Nanobody design against a rosid UspA domain-containing protein

The target was a UspA domain-containing protein from rosids.

Target sequence: MEAQEEKIYVALGDELQDGCKTLEWTLGRWKSQPISIVILHVTYKLSGKDYVYTPFGKLPASSVSDEKLKILRKYEQEKIDKILSKYISFCGKVKAEIFNVEKYDEPIHKLILDLISGLHITKLVIGFAFIKSSSWYATA

Starting nanobody, numbered sequentially along the chain: DVQLQASGGGSVQAGGSLRLSCVASQNISNFNTMGWYRQVPGSQRERVALIFEEFKLYAGSVEGRFTISRDNAKNSIYLQMNNLKPEDSAVYYCRANRRRSYWGQGTQVTVSS

Backbone model:
Amino acid sequence: MEAQEEKIYVALGDELQDGCKTLEWTLGRWKSQPISIVILHVTYKLSGKDYVYTPFGKLPASSVSDEKLKILRKYEQEKIDKILSKYISFCGKVKAEIFNVEKYDEPIHKLILDLISGLHITKLVIGFAFIKSSSWYATA
Amino acid sequence: DVQLQASGGGSVQAGGSLRLSCVASQNISNFNTMGWYRQVPGSQRERVALIFEEFKLYAGSVEGRFTISRDNAKNSIYLQMNNLKPEDSAVYYCRANRRRSYWGQGTQVTVSS
């Protein structure tokens, strides 16, 4: 009897090179098994504040016109979507999907533990850039 | 391509209840994550609840009062909102996610004291 598809959760940040190296390790580690990959991506939000990110840093939403704000938010989302799409493509024939969740005021470890428990995660690989990005919220 | 229709908003007094519905134009089993978000003018859209398979996640401000559910047979997700407060007043949007996000049109919820 053939083993059923193993679901591997891979937590990745916004740094493409690190994310692809993490995926490469994951694909190699389970190359002899049928697997599928769920890429966990956390979007950091600041509760009660409205900001927009630019290539030069974050700005208060109140400091830009409504029209410019729409453009900046679309650009931010397209940048993230592009990176995530490249992760999917990197997995090649291995089925991969994105699980995106927003993080507000709770600590990142609480969110991760809730996901592990709720999704019954048995295999979790964590990219280095994912760890680094979770520390950035302290400087915002 | 994918269309989401949210409904069920309205005006209620504080302490009241409303049930929001979101119907998808595709089989909702095609999406891995669905959820409800809300927005007041001048603020960004914020997650109220999400559902992923059987996992449910709520904003702290609504935990214990709101319940998200899905009905694959009706291609729908729901948000049961109990013990509503004036601060719950917002436009509520449903979201479905597969490789990208799809958003419904909003439905207004107004809670008066």
């Amino acid at each position: 009897m053939e083993a059923q598809e193993e679901k591997i959760y891979v937590a990745l940040g916004d740094e493409l090179q690190d994310g692809c190296k993490t995926l490469e390790w994951t694909l190699g580690r389970w190359k002899s098994q049928p697997i599928s990959i769920v890429i966990l991506h956390v979007t950091y939000k600041l509760s009660g504040k409205d900001y927009v990110y630019t290539p030069f840093g974050k700005l208060p939403a109140s400091s830009v016109s409504d029209e410019k704000l729409k453009i900046l938010r679309k650009y931010e989302q397209e940048k993230i979507d592009k990176i995530l799409s490249k992760y999917i493509s990197f997995c090649g024939k291995v089925k991969a999907e994105i699980f995106n969740v927003e993080k507000y005021d709770e600590p990142i470890h609480k969110l991760i533990l809730d996901l592990i428990s709720g999704l019954h995660i048995t295999k979790l690989v964590i990219g280095f850039a994912f760890i680094k990005s979770s520390s950035w919220y302290a400087t915002a | 391509d994918v269309q989401l229709q949210a409904s069920g908003g309205g005006s209620v007094q504080a302490g009241g209840s409303l049930r929001l519905s979101c119907v998808a134009s595709q089989n909702i089993s095609n999406f891995n994550t669905m959820g409800w978000y809300r927005q007041v003018p001048g603020s960004q859209r914020e997650r109220v609840a999400l559902i992923f398979e059987e996992f449910k996640l709520y904003a702290g401000s609504v935990e214990g009062r709101f319940t998200i559910s899905r009905d694959n047979a009706k291609n729908s997700i729901y948000l049961q909102m109990n013990n509503l407060k004036p601060e719950d007043s917002a436009v509520y949007y449903c979201r479905a996610n597969r490789r990208r996000s799809y958003w419904g049109q909003g439905t207004q919820v107004t809670v008066s004291s």

All structures and binding outcomes were computed predictions, and none was measured.

Round 1 tried E53K in the binder's CDR2, where E53 had formed a salt bridge with target K7. The prediction was a worse binder, so the starting design remained the current lead. The variant could not be placed reliably on the target. A lysine here would have faced another positive charge in target K7, and repulsion was a likely cause.

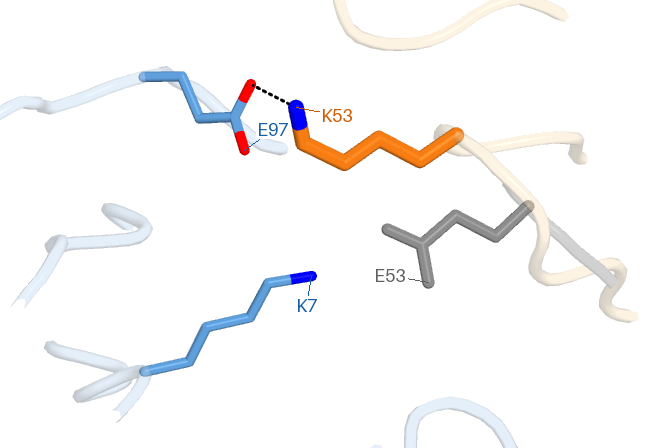
E53K beside target K7 and E97, with the old side chain gray, the new one orange and target residues blue. In every panel, a dashed line is a polar contact in that particular model; some don't hold up in repeat predictions, and the text doesn't count them.

Round 2 tried R99Y in CDR3, where R99 had only grazed target I88. With the change in place, the model suggested better binding, and the variant became the current lead. Y99 packed against target I88, while binder F52 gained contacts with target V38 and E97. An aromatic ring probably suited the nonpolar isoleucine on this helix better than a charged arginine had.

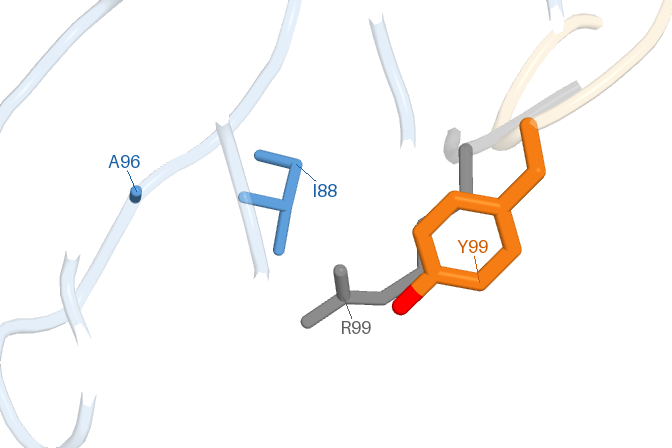
R99Y with target I88 and A96.

Round 3 combined L50Y, F52I and Y99S. In CDR2, L50 had rested on target F99, and F52 on target V38, E97, F99 and L119; Y99 had covered target I88. The combination seemed highly unfavorable to predicted binding and was dropped. No dependable pose emerged. Crowding at position 50 or the loss of either aromatic ring could have spoiled the fit, but these effects were not separable.

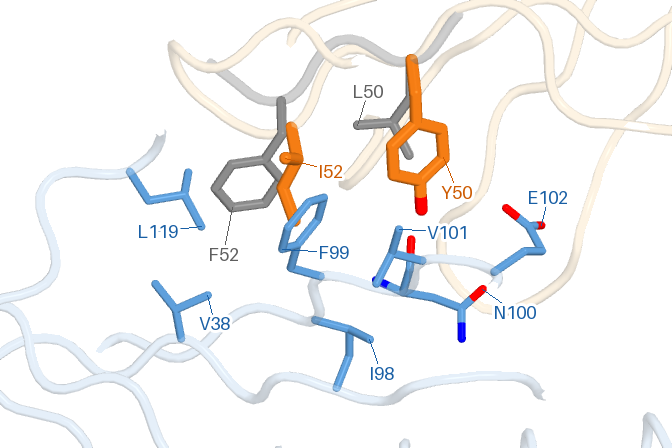
F52I and L50Y laid onto the earlier pose, near target V38, F99, V101 and L119.

Round 4 combined F52Y, R98K and R100E. F52 had sat against target V38, E97, F99 and L119, while in CDR3 R98 had brushed target I98 and R100 target D81. The computed call was far better, and all three changes entered the current lead. Y52 kept the packing on target F99 and L119 and hydrogen-bonded to target E97, whereas K98 and E100 made no stable contact. The new hydroxyl offered a plausible explanation, although it was not tested alone.

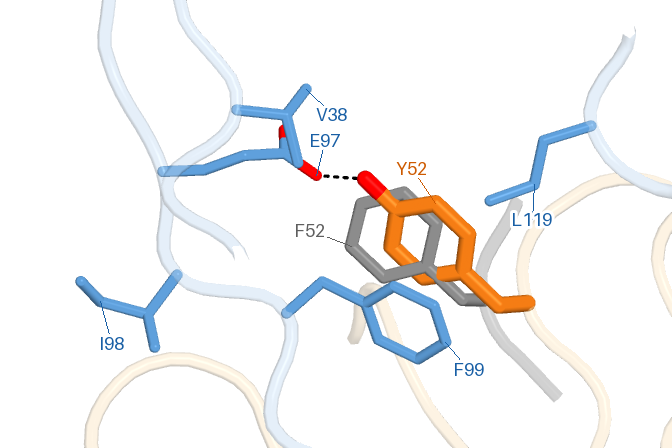
F52Y among target V38, E97, I98, F99 and L119.

Round 5 paired Y52F with E53G. Y52 had bonded to target E97 and packed against target F99 and L119; E53 had paired with target K7 while lying near the like-charged target E97. Under these changes the interface was predicted to become much weaker, and the current lead was kept. F52 touched target V38, E97 and F99 without a hydrogen bond, and G53 had no lasting partner. The pose shifted: binder Y37 moved its hydrogen bond to the backbone of target E102, and binder Q44 lost its bonds to the backbone of target L46 and K49. The hydroxyl may have helped hold the binder in position.

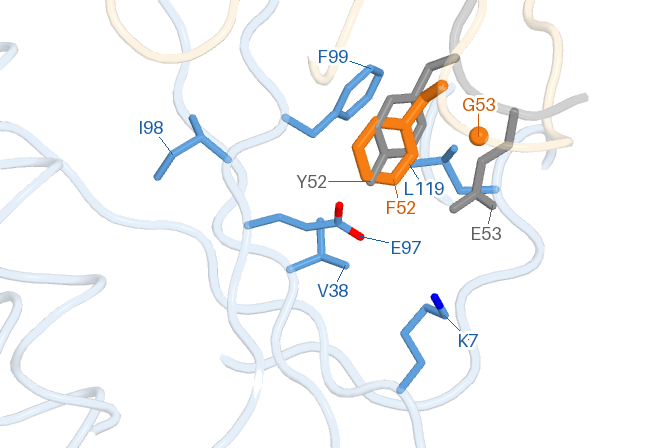
Y52F and E53G with target K7, V38, E97, F99 and L119.

Round 6 tried S101G, at a CDR3 serine with no consistent target contact. The result was a worse predicted binder, and serine stayed. G101 made no steady contact either, though binder N32 gained packing on target E97. The contacts did not explain the loss; glycine may have loosened the loop.

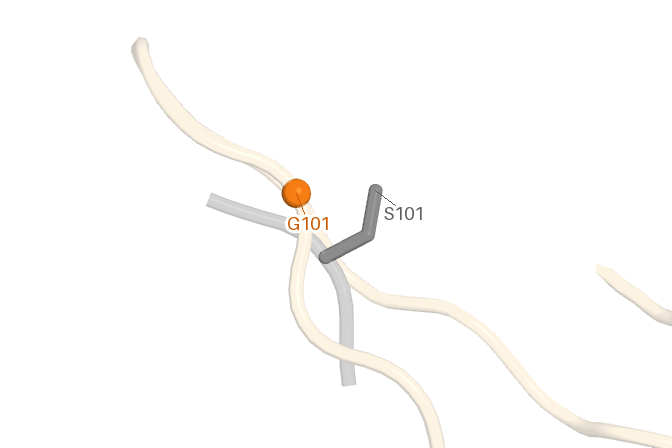
S101G, with no target residue close enough to draw.

Round 7 paired Y52F with E53K, replacing the tyrosine bonded to target E97 and the glutamate paired with target K7. With both in place, the binder was expected to bind far worse, and neither was kept. F52 packed against target E97, F99 and L119, and binder L50 reached target V101. K53 formed a salt bridge with target E97 but sat close to target K7. The new bridge apparently could not offset that repulsion and the missing hydroxyl.

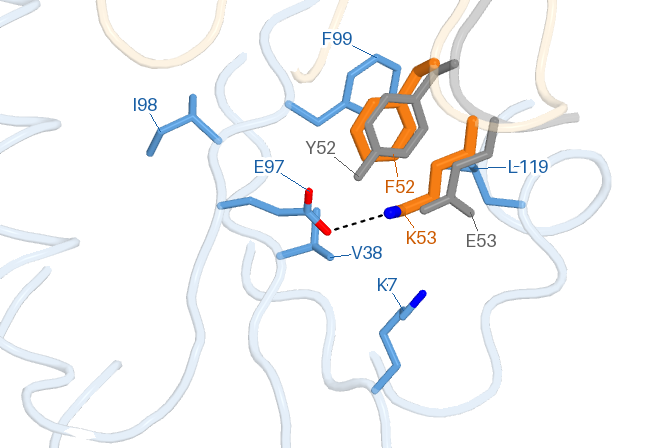
Y52F and E53K with target K7, E97, F99 and L119.

Round 8 combined Y52F, K98R and E100S. Of the old residues, only Y52 had engaged the target steadily, at E97, F99 and L119. In the model the set appeared strongly unfavorable to binding, and it was discarded. F52 touched target V38, E97 and F99, R98 grazed target I98, and S100 hydrogen-bonded to target D81. The pose shifted again, rearranging framework contacts. Y52F had now accompanied large losses with different partners, which pointed toward the hydroxyl without isolating it.

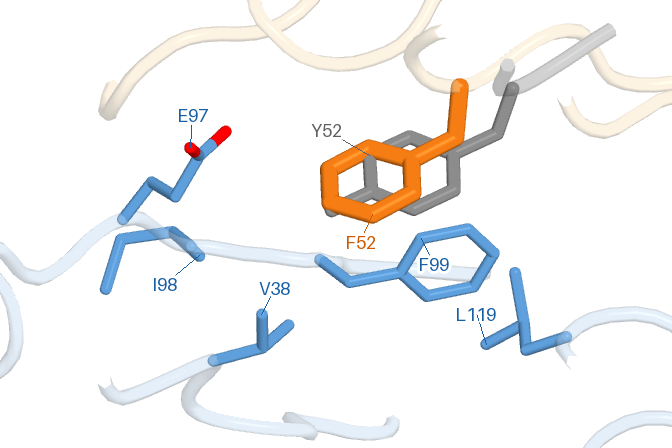
Y52F with target V38, E97, I98, F99 and L119.

Round 9 combined N32R, Y52E and E53Y. N32, in CDR1, had hydrogen-bonded to the backbone of target I98, Y52 had engaged target E97, F99 and L119, and E53 had paired with target K7. The predicted call was far worse, leaving the current lead unchanged. The model found no convincing placement. Glutamate at position 52 would have removed a ring and brought negative charge toward target E97, though the other changes may also have hurt.

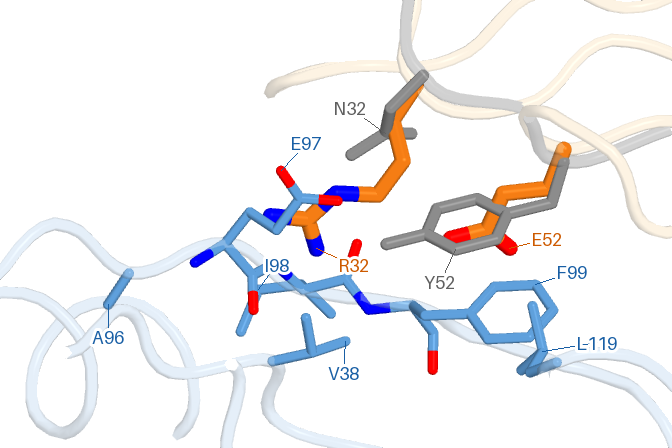
Y52E and N32R laid onto the earlier pose, near target E97, I98, F99 and L119.

Round 10 paired L57M with R95N. L57, in CDR2, had lightly touched target V101 and L111, and R95, in CDR3, had formed a salt bridge with target E102. Under this pair the modelled interface became much weaker, and both were dropped. The pose was too uncertain to assign contacts. Loss of the salt bridge seemed the likelier cause, since asparagine is short and neutral, but the methionine could not be cleared.

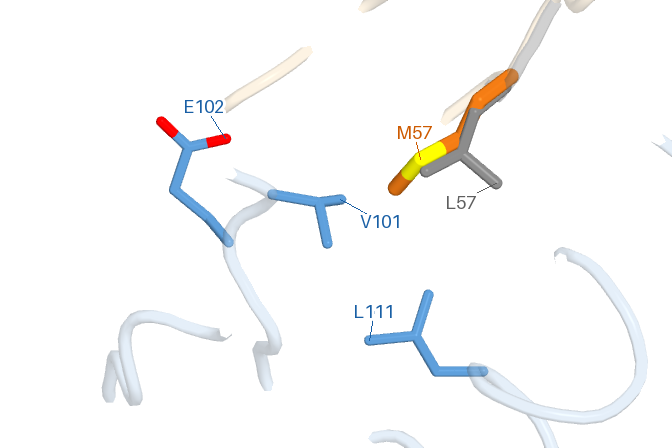
L57M laid onto the earlier pose, near target V101, E102 and L111.

Round 11 tried N97Q in CDR3, where N97 had no regular partner on the target. Predicted binding was essentially unchanged, and the current lead stood. The longer Q97 just reached target N100, probably too lightly to matter. Binder N32 exchanged its bond to the backbone of target I98 for packing on target E97, and binder Q44 and E46 lost bonds to the backbone of target K49 and G48, respectively.

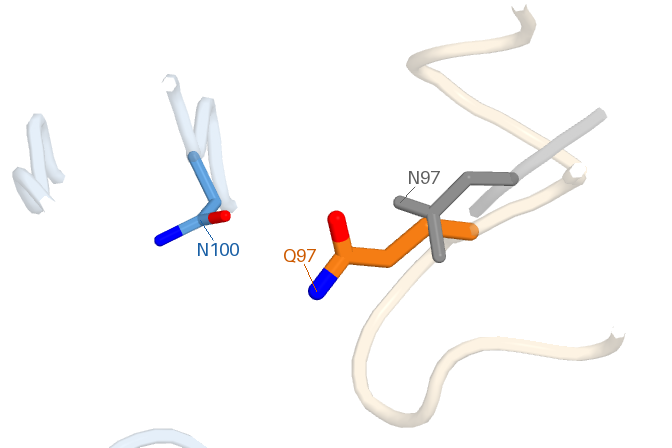
N97Q beside target N100.

Round 12 paired Y52H with F55Y. Y52 had bonded to target E97 and shared target F99 and L119 with F55, which also lay against target L115 and G118. With these changes the binder was predicted to bind far worse, and they were set aside. No trustworthy pose was obtained. Histidine may have lacked tyrosine's reach, or a hydroxyl at position 55 may have fitted poorly against the nonpolar helix face.

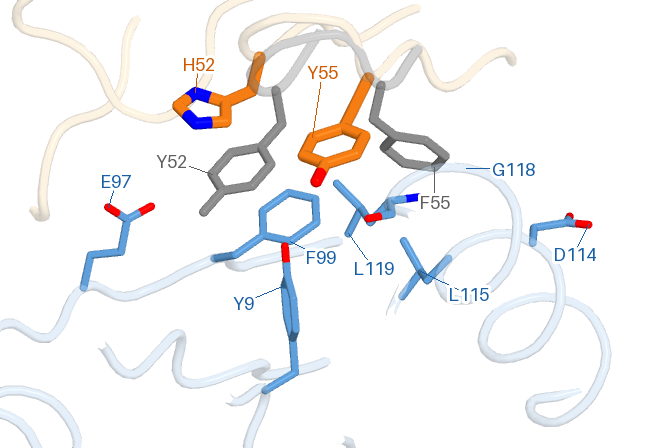
F55Y and Y52H laid onto the earlier pose, near target E97, F99, L115, G118 and L119.

Round 13 tried S29L, at a CDR1 serine without a stable target contact. The change appeared very unfavorable to computed binding and was rejected. L29 also had no steady partner, and binder E46 lost its bond to the backbone of target G48. That bond had disappeared harmlessly in round 11, so the contacts left this result unexplained.

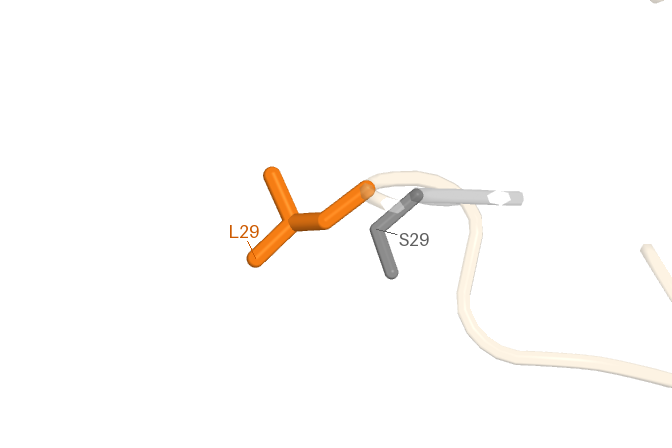
S29L, with no target residue near enough to show.

Round 14 combined N32D, L50M and L57F. N32 had bonded to the backbone of target I98, L50 had rested on target F99, and L57 had skimmed target V101 and L111. The model's call was far worse, and none was carried forward. The binding geometry was unresolved. A new negative charge near target E97 and altered bulk against the hydrophobic surface were both possible causes.

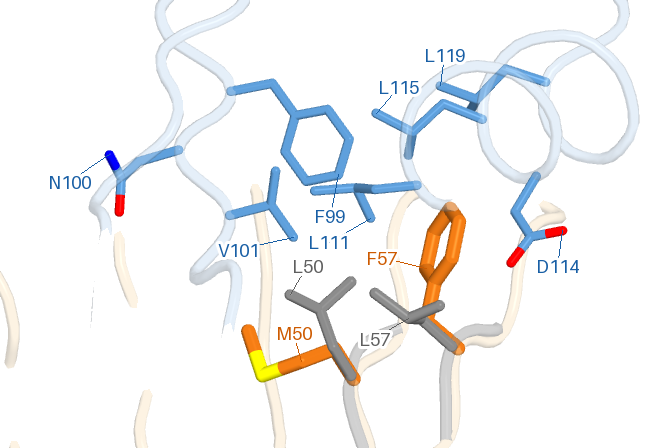
L57F and L50M laid onto the earlier pose, near target F99, V101, L111 and L115.

Round 15 paired E53G with N97Q. E53 had bridged to target K7 while close to target E97, and N97 had made no steady contact. Under these changes the interface was predicted to become stronger, and the variant became the current lead. G53 had no persistent contact, Q97 grazed target N100, binder N32 packed against target E97, and binder E46 lost its bond to target G48. Because N97Q alone had made little difference, the gain pointed to E53G, at least alongside Q97. Relief of repulsion from target E97 may have outweighed the lost salt bridge.

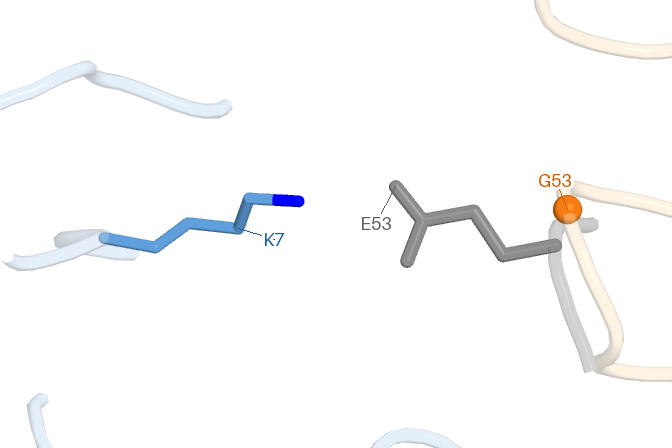
E53G beside target K7.

Round 16 tried N32G, removing the side chain that lay against target E97. The prediction was a worse binder, and asparagine was retained. G32 made no stable contact, and binder Y99 lost its packing on target I98, although binder T33 gained contact with target F99. Lost packing and a more flexible CDR1 were plausible reasons.

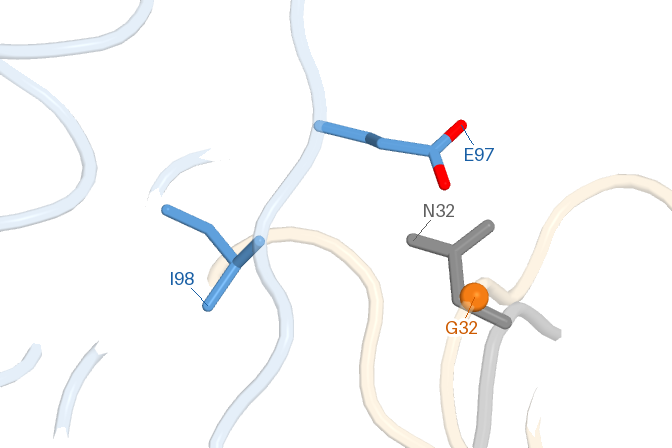
N32G with target E97 and I98.

The best design overall came from round 15 and carried F52Y, E53G, N97Q, R98K, R99Y and R100E. It was predicted to bind far better than the starting nanobody, with a confidently modelled interface.

Final sequence: DVQLQASGGGSVQAGGSLRLSCVASQNISNFNTMGWYRQVPGSQRERVALIYGEFKLYAGSVEGRFTISRDNAKNSIYLQMNNLKPEDSAVYYCRAQKYESYWGQGTQVTVSS

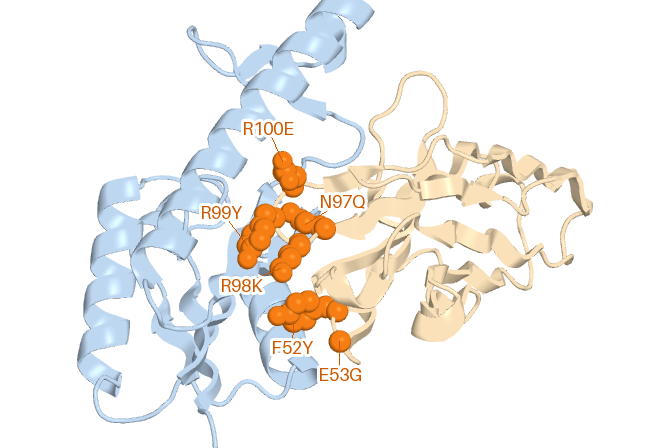
The final complex, with the target pale blue, the binder pale orange and side chains that differ from the start as orange spheres.

The predictions favored a hydrophobic CDR2 patch, with binder L50, Y52 and F55 covering target F99 and V101 on a strand and target L115, G118 and L119 on a helix. Tyrosine suited position 52, apparently by combining ring packing with a hydrogen bond to target E97, and it outperformed arginine at position 99, against target I88. Asparagine was preferred to glycine at position 32, while glycine was the best residue tried at 53, near the opposite charges of target K7 and E97. A polar cluster completed the modelled interface: binder R47 and R95 supplied positive charge and Y37 a hydrogen bond to target E102, with binder E46 and R47 against target Y104 and binder Q44 at target L46 and D50. The framework residues among these were never varied.

The predictions disfavored lysine at binder position 53, glycine at 32 or 101, and leucine at 29, even though the last two positions made no steady target contact. Every combination that replaced binder L50, Y52, F55, L57 or R95 also fared far worse, although the individual costs remained unresolved.